User: The target is an HNH homing endonuclease from Onchocercidae, possibly a single domain of it.

Target: MTKELQCLLDQYPVFEYNERQKLRCTLTGHEIPSRFDQLDHYVKTSKFVRAWRMHQIMKEYGEYFDDIGPHEFGCKFTRKVIAKDPDDLLRHINGKRFKKGLEKEGDENGNYSSYVAETNRVARRMTGSSTDMKI

Starting nanobody: QVQLQESGGGLVQAGGSLRLSCAASGTIFDGNLVGWYRQAPGKEREFVAAIRGRRTIKYADSVKGRFTISRDNAKNTVYLQMNSLKPEDTAVYYCAVRVVNLALKVLEDYWGQGTQVTVSS

This is the structural model for those sequences.
Amino acid sequence: MTKELQCLLDQYPVFEYNERQKLRCTLTGHEIPSRFDQLDHYVKTSKFVRAWRMHQIMKEYGEYFDDIGPHEFGCKFTRKVIAKDPDDLLRHINGKRFKKGLEKEGDENGNYSSYVAETNRVARRMTGSSTDMKI
Amino acid sequence: QVQLQESGGGLVQAGGSLRLSCAASGTIFDGNLVGWYRQAPGKEREFVAAIRGRRTIKYADSVKGRFTISRDNAKNTVYLQMNSLKPEDTAVYYCAVRVVNLALKVLEDYWGQGTQVTVSS
């Protein structure tokens, strides 16, 4: 392992060695050889960049969302359905409605079997989200 | 331009108390993550406490029960009440805010210049 490779692994702490000494991205499941040039190329791909951006946002804000489908989050206090897209999430969390929800006292966790679609999409009935994001 | 100003640091005897304040300009704390961090000489900066709205308050294990983070949105100010202070709490305390930068599509952190807290035995 080179110092260059270790530096890159420290910058993106979402890779694990497997039994074959290859690196697996825990965000995408992609496996690559454990060499600097291979990792450097991979972390610049659009698939990884999108996954990494989503990871950074959800590490901070994930507690405020339910995972309601393969392509959607539900916001716990606005009750809006938001696409699983880093740009859509950033716009939502910077919005006044979201920020007002953060300031509201009391329990907003009532029975949330449904969400209001921003685009008239059918809301999902079940949530399976984790809220264990820490600073 | 986002600017943060800490105040309330100083010298205090062990067992004493201090209240730190962090006032912001160029952004609002409302809805943003605001945190306190500290750095002792020769050590890495470490997390102390953070607040986002009324729904998220977090503390480092080393300060739980002794420190309380709070805010006053009308004054755009965040506070750290530090009780039962120990010599190990001696550090420069920094306030930080994390905001969305939509143009750059990132979460961006802004830091104050810090305030010294010294706890003598």

Model: Every gain, loss or unchanged result here is a computed estimate rather than a measurement, as is every structure.

User: What do N32G and R52I do to the starting nanobody?

Model: Together they are predicted to diminish binding greatly. In CDR2, Arg52 forms a salt bridge with target Glu60, hydrogen-bonds to its backbone and to Tyr64, and lies against the target's Tyr61 and Leu102. Asn32 in CDR1 only grazes target Lys99. The mutant cannot be placed reliably on the target. Isoleucine's inability to replace those polar bonds is a likely cause, though the swaps are not separated.

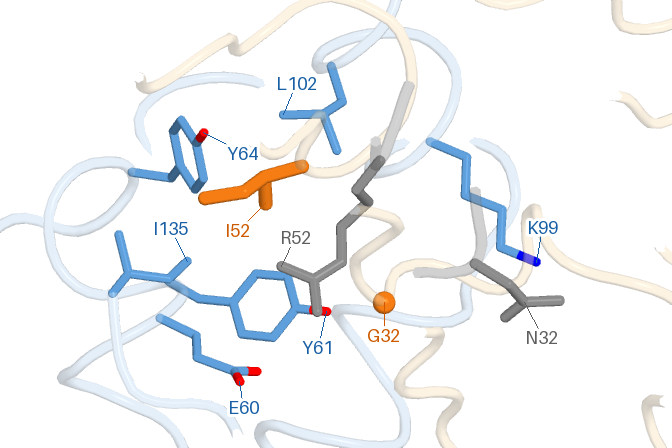
R52I and N32G, with old side chains gray, new ones orange, and target Glu60, Tyr61, Tyr64, Lys99 and Leu102 blue. Here and below, any dashes link polar atoms that lie close in one sampled model; a bond that most other predictions lack is treated as absent in the text.

User: How about G31A with V100I?

Model: This pair is predicted to diminish binding sharply, so the starting design remains the template. Binder Gly31 brushes target Lys99, Leu102 and Glu103, while Val100 in CDR3 rests on the target's helical Leu90, Ile93 and Asn94. No dependable bound arrangement emerges for the mutant. Each swap adds just one carbon, suggesting that at least one site has little spare room.

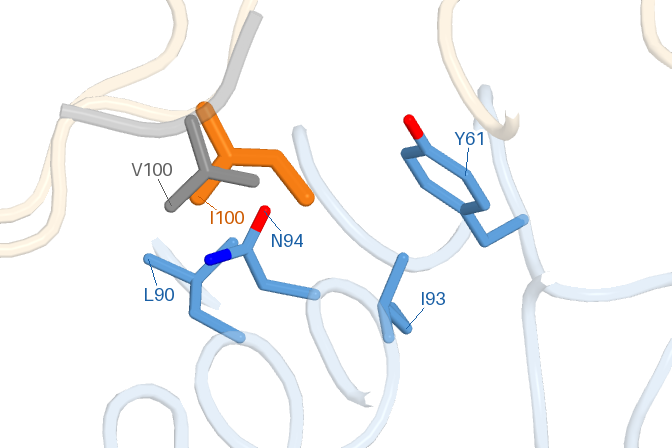
V100I beside target Tyr61, Leu90, Ile93 and Asn94.

User: What happens with K105R?

Model: K105R is predicted to boost binding, and this mutant becomes the template. Like lysine, the CDR3 arginine forms a salt bridge with target Asp87 and lies against target Arg53, hydrogen-bonding to it through the backbone. Its broader charged group may suit the aspartate better, but it also brings positive charge close to Arg53, so the contacts do not fully explain the gain.

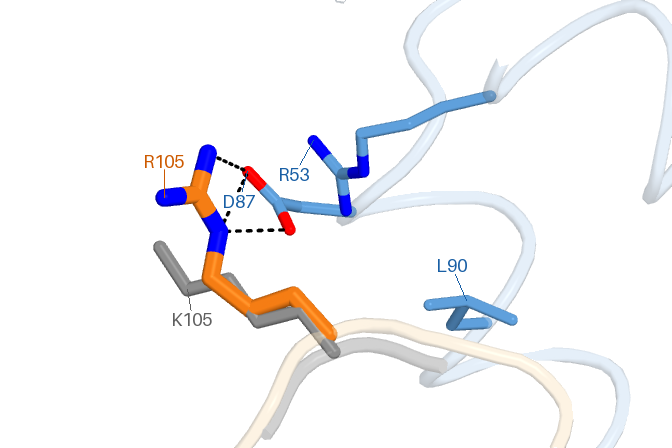
K105R with target Arg53, Asp87 and Leu90.

User: And D30Y together with V106G?

Model: The combination is predicted to boost binding, and both swaps join the template. In CDR1, Asp30 hardly reaches target Lys99, whereas Tyr30 settles against Lys99 and Glu103. Binder position 106 only skims target Leu90 either way.

The nanobody shifts: its Gly31 backbone and Asn73 gain hydrogen bonds to target Glu103, while its Leu107 leaves target Leu90. Trading a negative charge for a broad aromatic surface plausibly helps beside a glutamate, though the glycine's flexibility could also contribute.

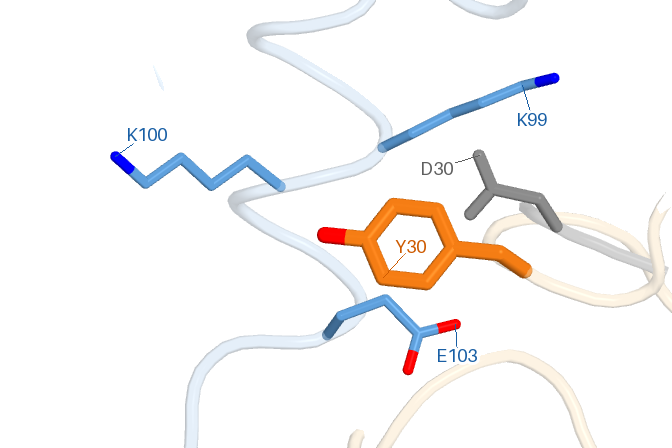
D30Y next to target Lys99, Lys100 and Glu103.

User: What comes of V99A with N101S?

Model: Predicted binding stays about the same, and the template is kept. Neither CDR3 position holds a steady target contact before or after. Elsewhere, binder Arg52 gains a salt bridge with target Glu63 but leaves Tyr61, and binder Arg55 exchanges target Gly101 and Leu102 for Gly106. These changes may cancel out.

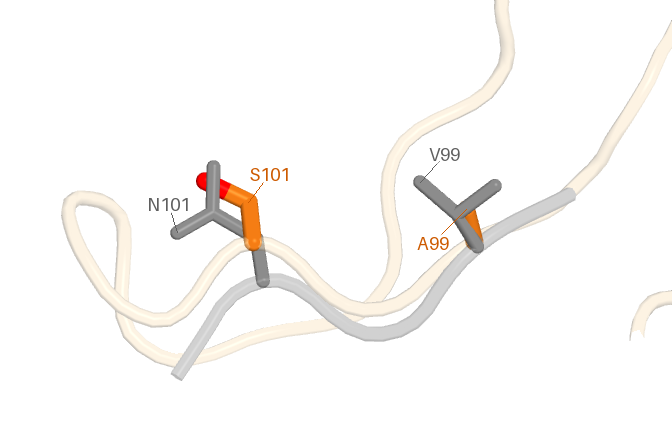
V99A and N101S, with no target residue near enough to draw.

User: How does G53L with D109T fare?

Model: It is predicted to diminish binding severely. Gly53 in CDR2 lightly touches target Leu102 and Glu103; leucine presses on both, plus Glu105 and Gly106. The nanobody shifts, and its neighbouring Arg54 loses a backbone-to-backbone hydrogen bond with target Leu102, along with contacts to Glu103 and Lys104. Binder position 109 has no lasting contact in either form. Leucine may be wedging the backbones apart, though this pair alone cannot establish that.

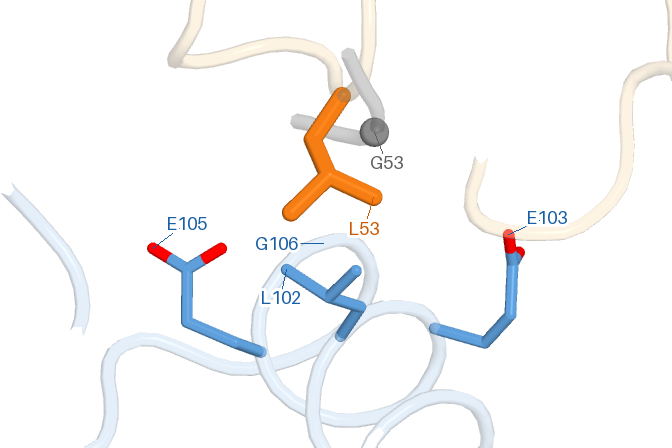
G53L among target Leu102, Glu103, Glu105 and Gly106.

User: What if G53L is paired with I28L?

Model: This mutant is also predicted to diminish binding greatly. Binder position 28 has no steady contact with either side chain. Leu53 leans on target Leu102, which glycine only grazed, and the nanobody moves. Its Arg52 no longer nestles against target Tyr61 and Tyr64, and its Arg55 leaves target Phe77, again suggesting a disturbed CDR2.

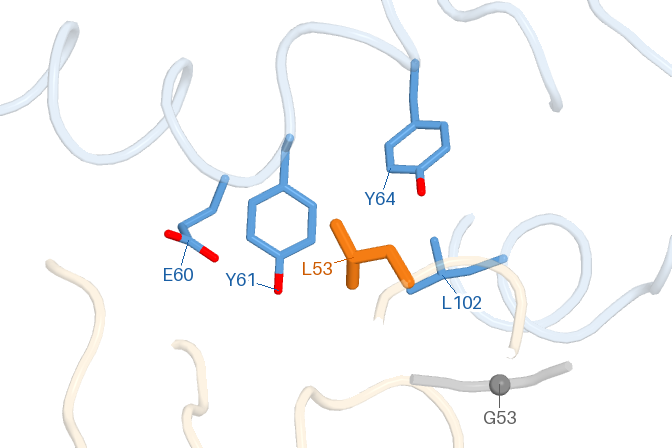
G53L with target Glu60, Tyr61, Tyr64 and Leu102.

User: What about Y30E and L102Q?

Model: These swaps are predicted to diminish binding by a wide margin. Binder Glu30 only skims target Lys99 and Glu103, where tyrosine sat firmly. The binder's Leu102 rests on target Leu90 and Arg91, but glutamine finds no stable partner.

As the nanobody shifts, its Arg105 loses the salt bridge to target Asp87, and new contacts with target Met133 and Lys134 apparently fail to compensate. Both swaps replace hydrophobic surface with polar groups, so either could be responsible.

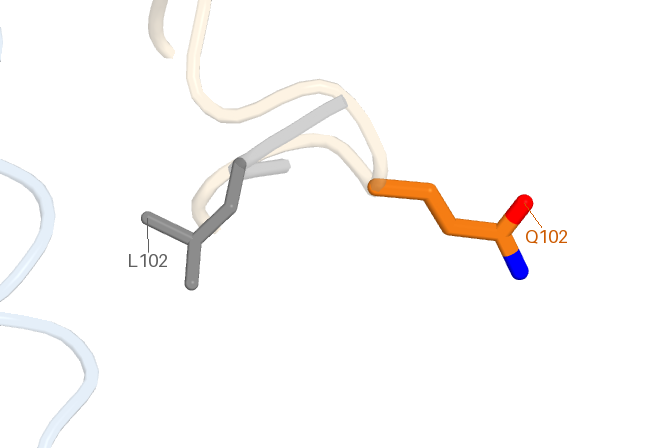
L102Q, with no target residue within drawing range.

User: What does G53L do alone?

Model: By itself, G53L is predicted to diminish binding sharply. Leucine makes fuller contact than glycine with target Leu102 and Glu103, but the nanobody shifts and its Arg54 again loses the backbone hydrogen bond to target Leu102. This swap is thus enough for a large loss, probably because glycine's lack of a side chain lets CDR2 approach the target helix closely.

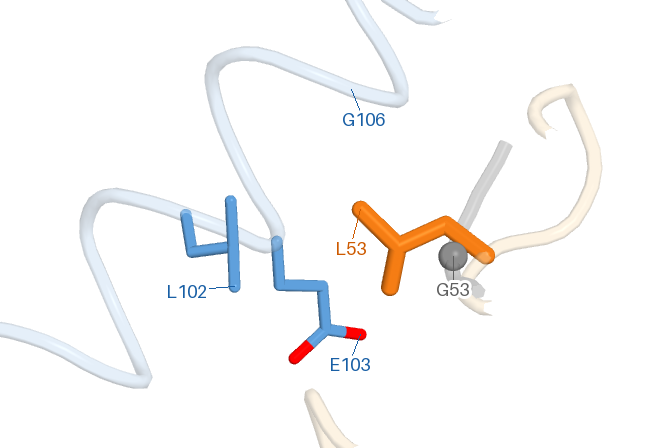
G53L beside target Leu102, Glu103 and Gly106.

User: And N101S alone?

Model: Binding is predicted to be essentially unchanged, so the template keeps Asn101. Neither asparagine nor serine engages the target steadily, which may explain the tolerance. Binder Arg52 gains a salt bridge to target Glu63, while binder Arg54 loses touch with target Glu105.

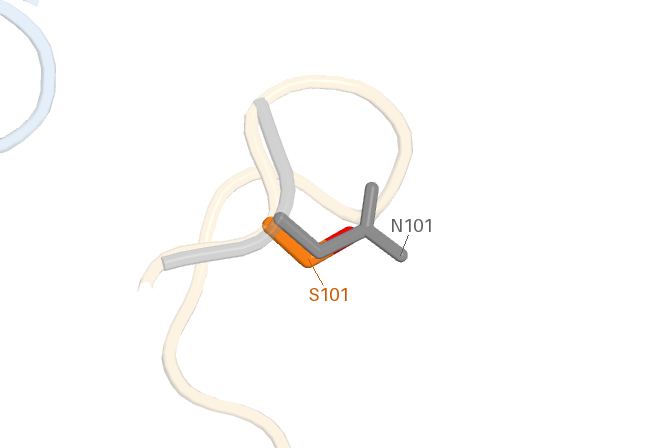
N101S, with no target residue close enough to show.

User: What is the effect of G31L?

Model: It is predicted to diminish binding. Binder Gly31 makes a backbone hydrogen bond to target Glu103, whereas leucine lies against target Lys99 and Leu102. The nanobody moves, costing its Arg52 a contact and its Arg54 a backbone hydrogen bond, both with target Leu102. Bulk here seems to displace CDR2, which would also fit the earlier mutant containing G31A.

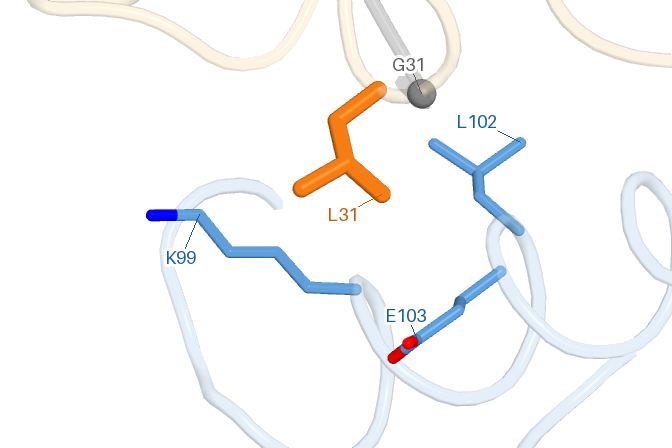
G31L with target Lys99, Leu102 and Glu103.

User: How does R55H compare with the template?

Model: Predicted binding is about level, and the swap is not carried forward. Like arginine, the CDR2 histidine rests on target Phe77 and Leu102 and hydrogen-bonds to the Gly101 backbone. It gives up target Tyr64 but adds a bond to the Lys104 backbone. Since histidine is mostly neutral, a full positive charge appears unnecessary here.

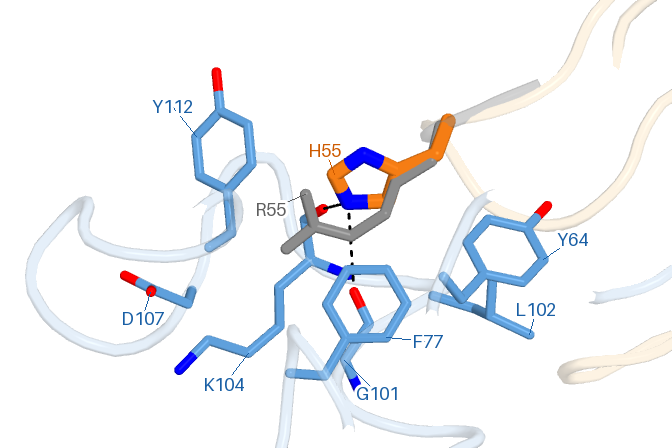
R55H amid target Tyr64, Phe77, Gly101, Leu102 and Lys104.

User: What about V100S with L102H?

Model: The pair is predicted to diminish binding drastically. In the template, binder Val100 and Leu102 together cover target Leu90, Arg91, Ile93 and Asn94. With serine and histidine, no trustworthy placement is found. Polar side chains probably suit the patch's leucine and isoleucine poorly, though each swap's share is unknown.

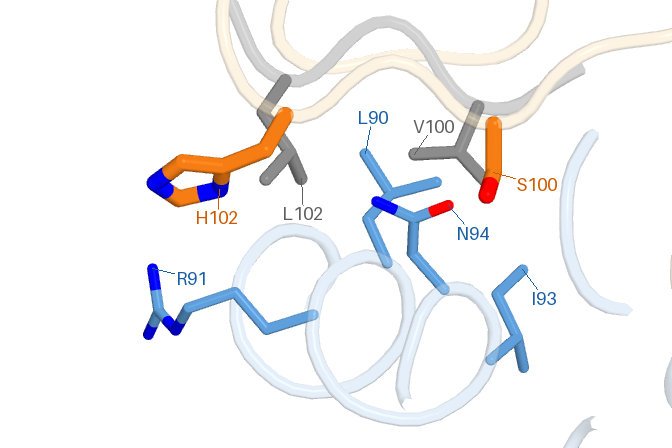
V100S and L102H with target Leu90, Arg91, Ile93 and Asn94.

User: What happens with V99A and D109T?

Model: Together they are predicted to boost binding, and this mutant becomes the template. Neither CDR3 position contacts the target steadily before or after, but the nanobody shifts. Its Tyr30 reaches target Lys100, its Arg52 moves its salt bridge from target Glu60 to Glu63, and its Arg55 gains a backbone hydrogen bond to target Glu105.

Meanwhile, binder Arg52 leaves target Tyr61 and binder Arg54 loses its backbone bond to target Leu102, so that bond appears dispensable in this arrangement. The benefit looks indirect: the contacts do not clearly explain it, and neither swap is tested alone.

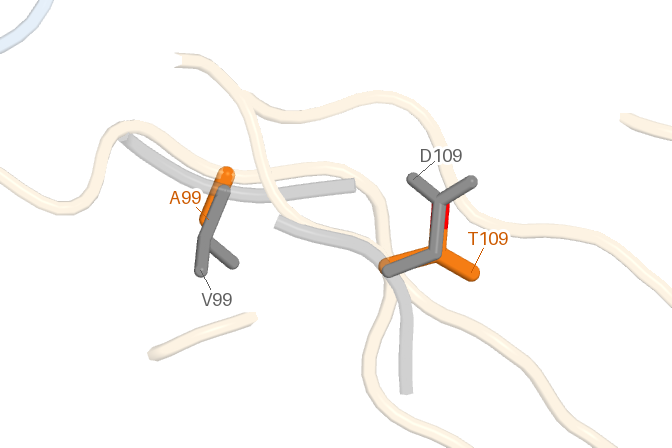
D109T and V99A, with no target residue near enough to appear.

User: How do G53L and N101S affect this template?

Model: They are predicted to diminish binding. Binder Gly53 brushes target Leu102, Glu103 and Glu105, while leucine rests only on Glu103. The shifted nanobody gains contacts with target Tyr115 but loses hydrogen bonds from its Gly31 to target Glu103 and from its Arg52 to the target's Glu60 backbone. The earlier single swaps make leucine the likelier cause.

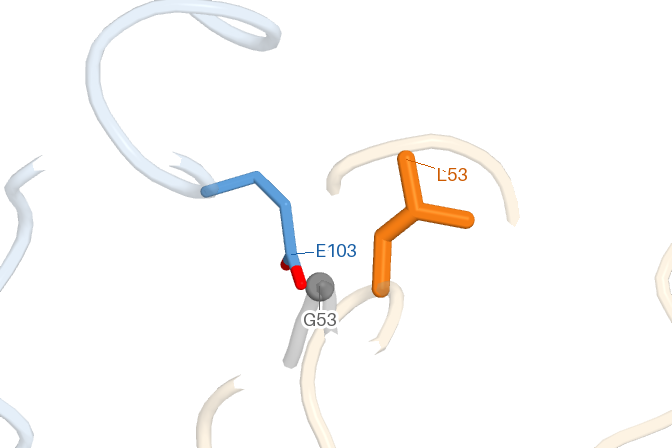
G53L next to target Glu103.

User: And G53L with A103V?

Model: That mutant is predicted to diminish binding greatly. Binder position 103 has no steady contact as alanine or valine. Leu53 again replaces glycine's light touches with a contact to target Glu103, and the nanobody sits in a different orientation altogether. Crowding at position 53 would fit, although A103V may contribute.

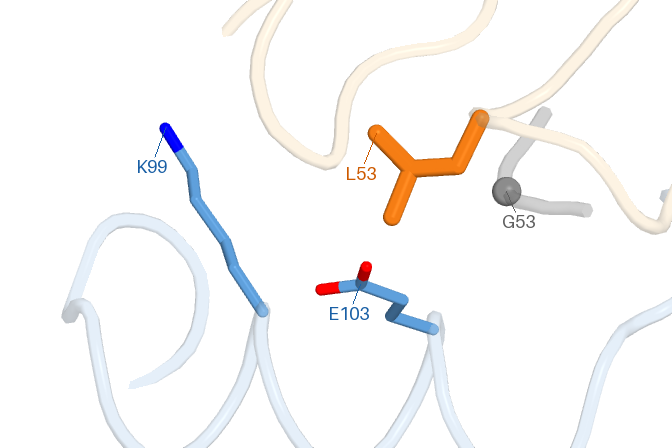
G53L with target Lys99 and Glu103.

User: Which design comes out best overall?

Model: The template carrying D30Y, V99A, K105R, V106G and D109T does. Together these swaps are predicted to boost binding greatly over the start, and the interface is modelled with confidence.

Final nanobody: QVQLQESGGGLVQAGGSLRLSCAASGTIFYGNLVGWYRQAPGKEREFVAAIRGRRTIKYADSVKGRFTISRDNAKNTVYLQMNSLKPEDTAVYYCAVRAVNLALRGLETYWGQGTQVTVSS

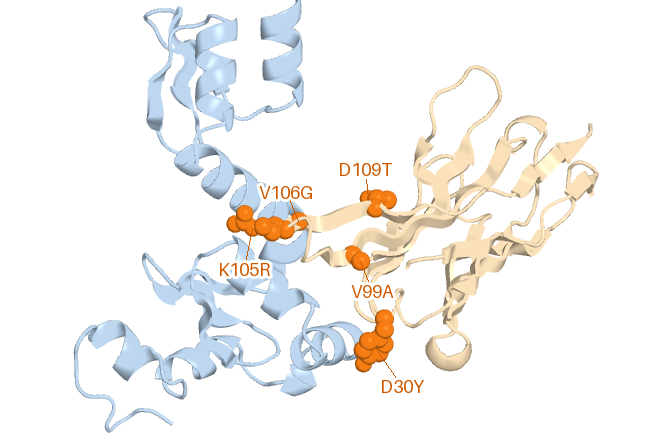
The whole final complex, with the target pale blue, the binder pale orange and side chains that differ from the start as orange spheres.

User: What does this target want from a binder?

Model: The predictions favor arginines facing its acidic residues: binder Arg52, Arg71, Arg98 and Arg105 pair with target Glu63, Glu103, Glu60 and Asp87, respectively. They also favor hydrophobic CDR3 side chains, Val100, Leu102 and Leu107, around target Leu90, and an aromatic residue at binder position 30 against target Lys99, Lys100 and Glu103. Support for most of these comes from contacts or paired swaps, and the binder's Ala99, Gly106 and Thr109 are likewise favored only as members of pairs.

The binder tolerates histidine at 55 and serine at 101. The predictions argue against putting polar residues at both 100 and 102, and against adding bulk at 31 or 53, where glycine seems to let the loops sit close to the target and a larger side chain gains contacts at its neighbours' expense.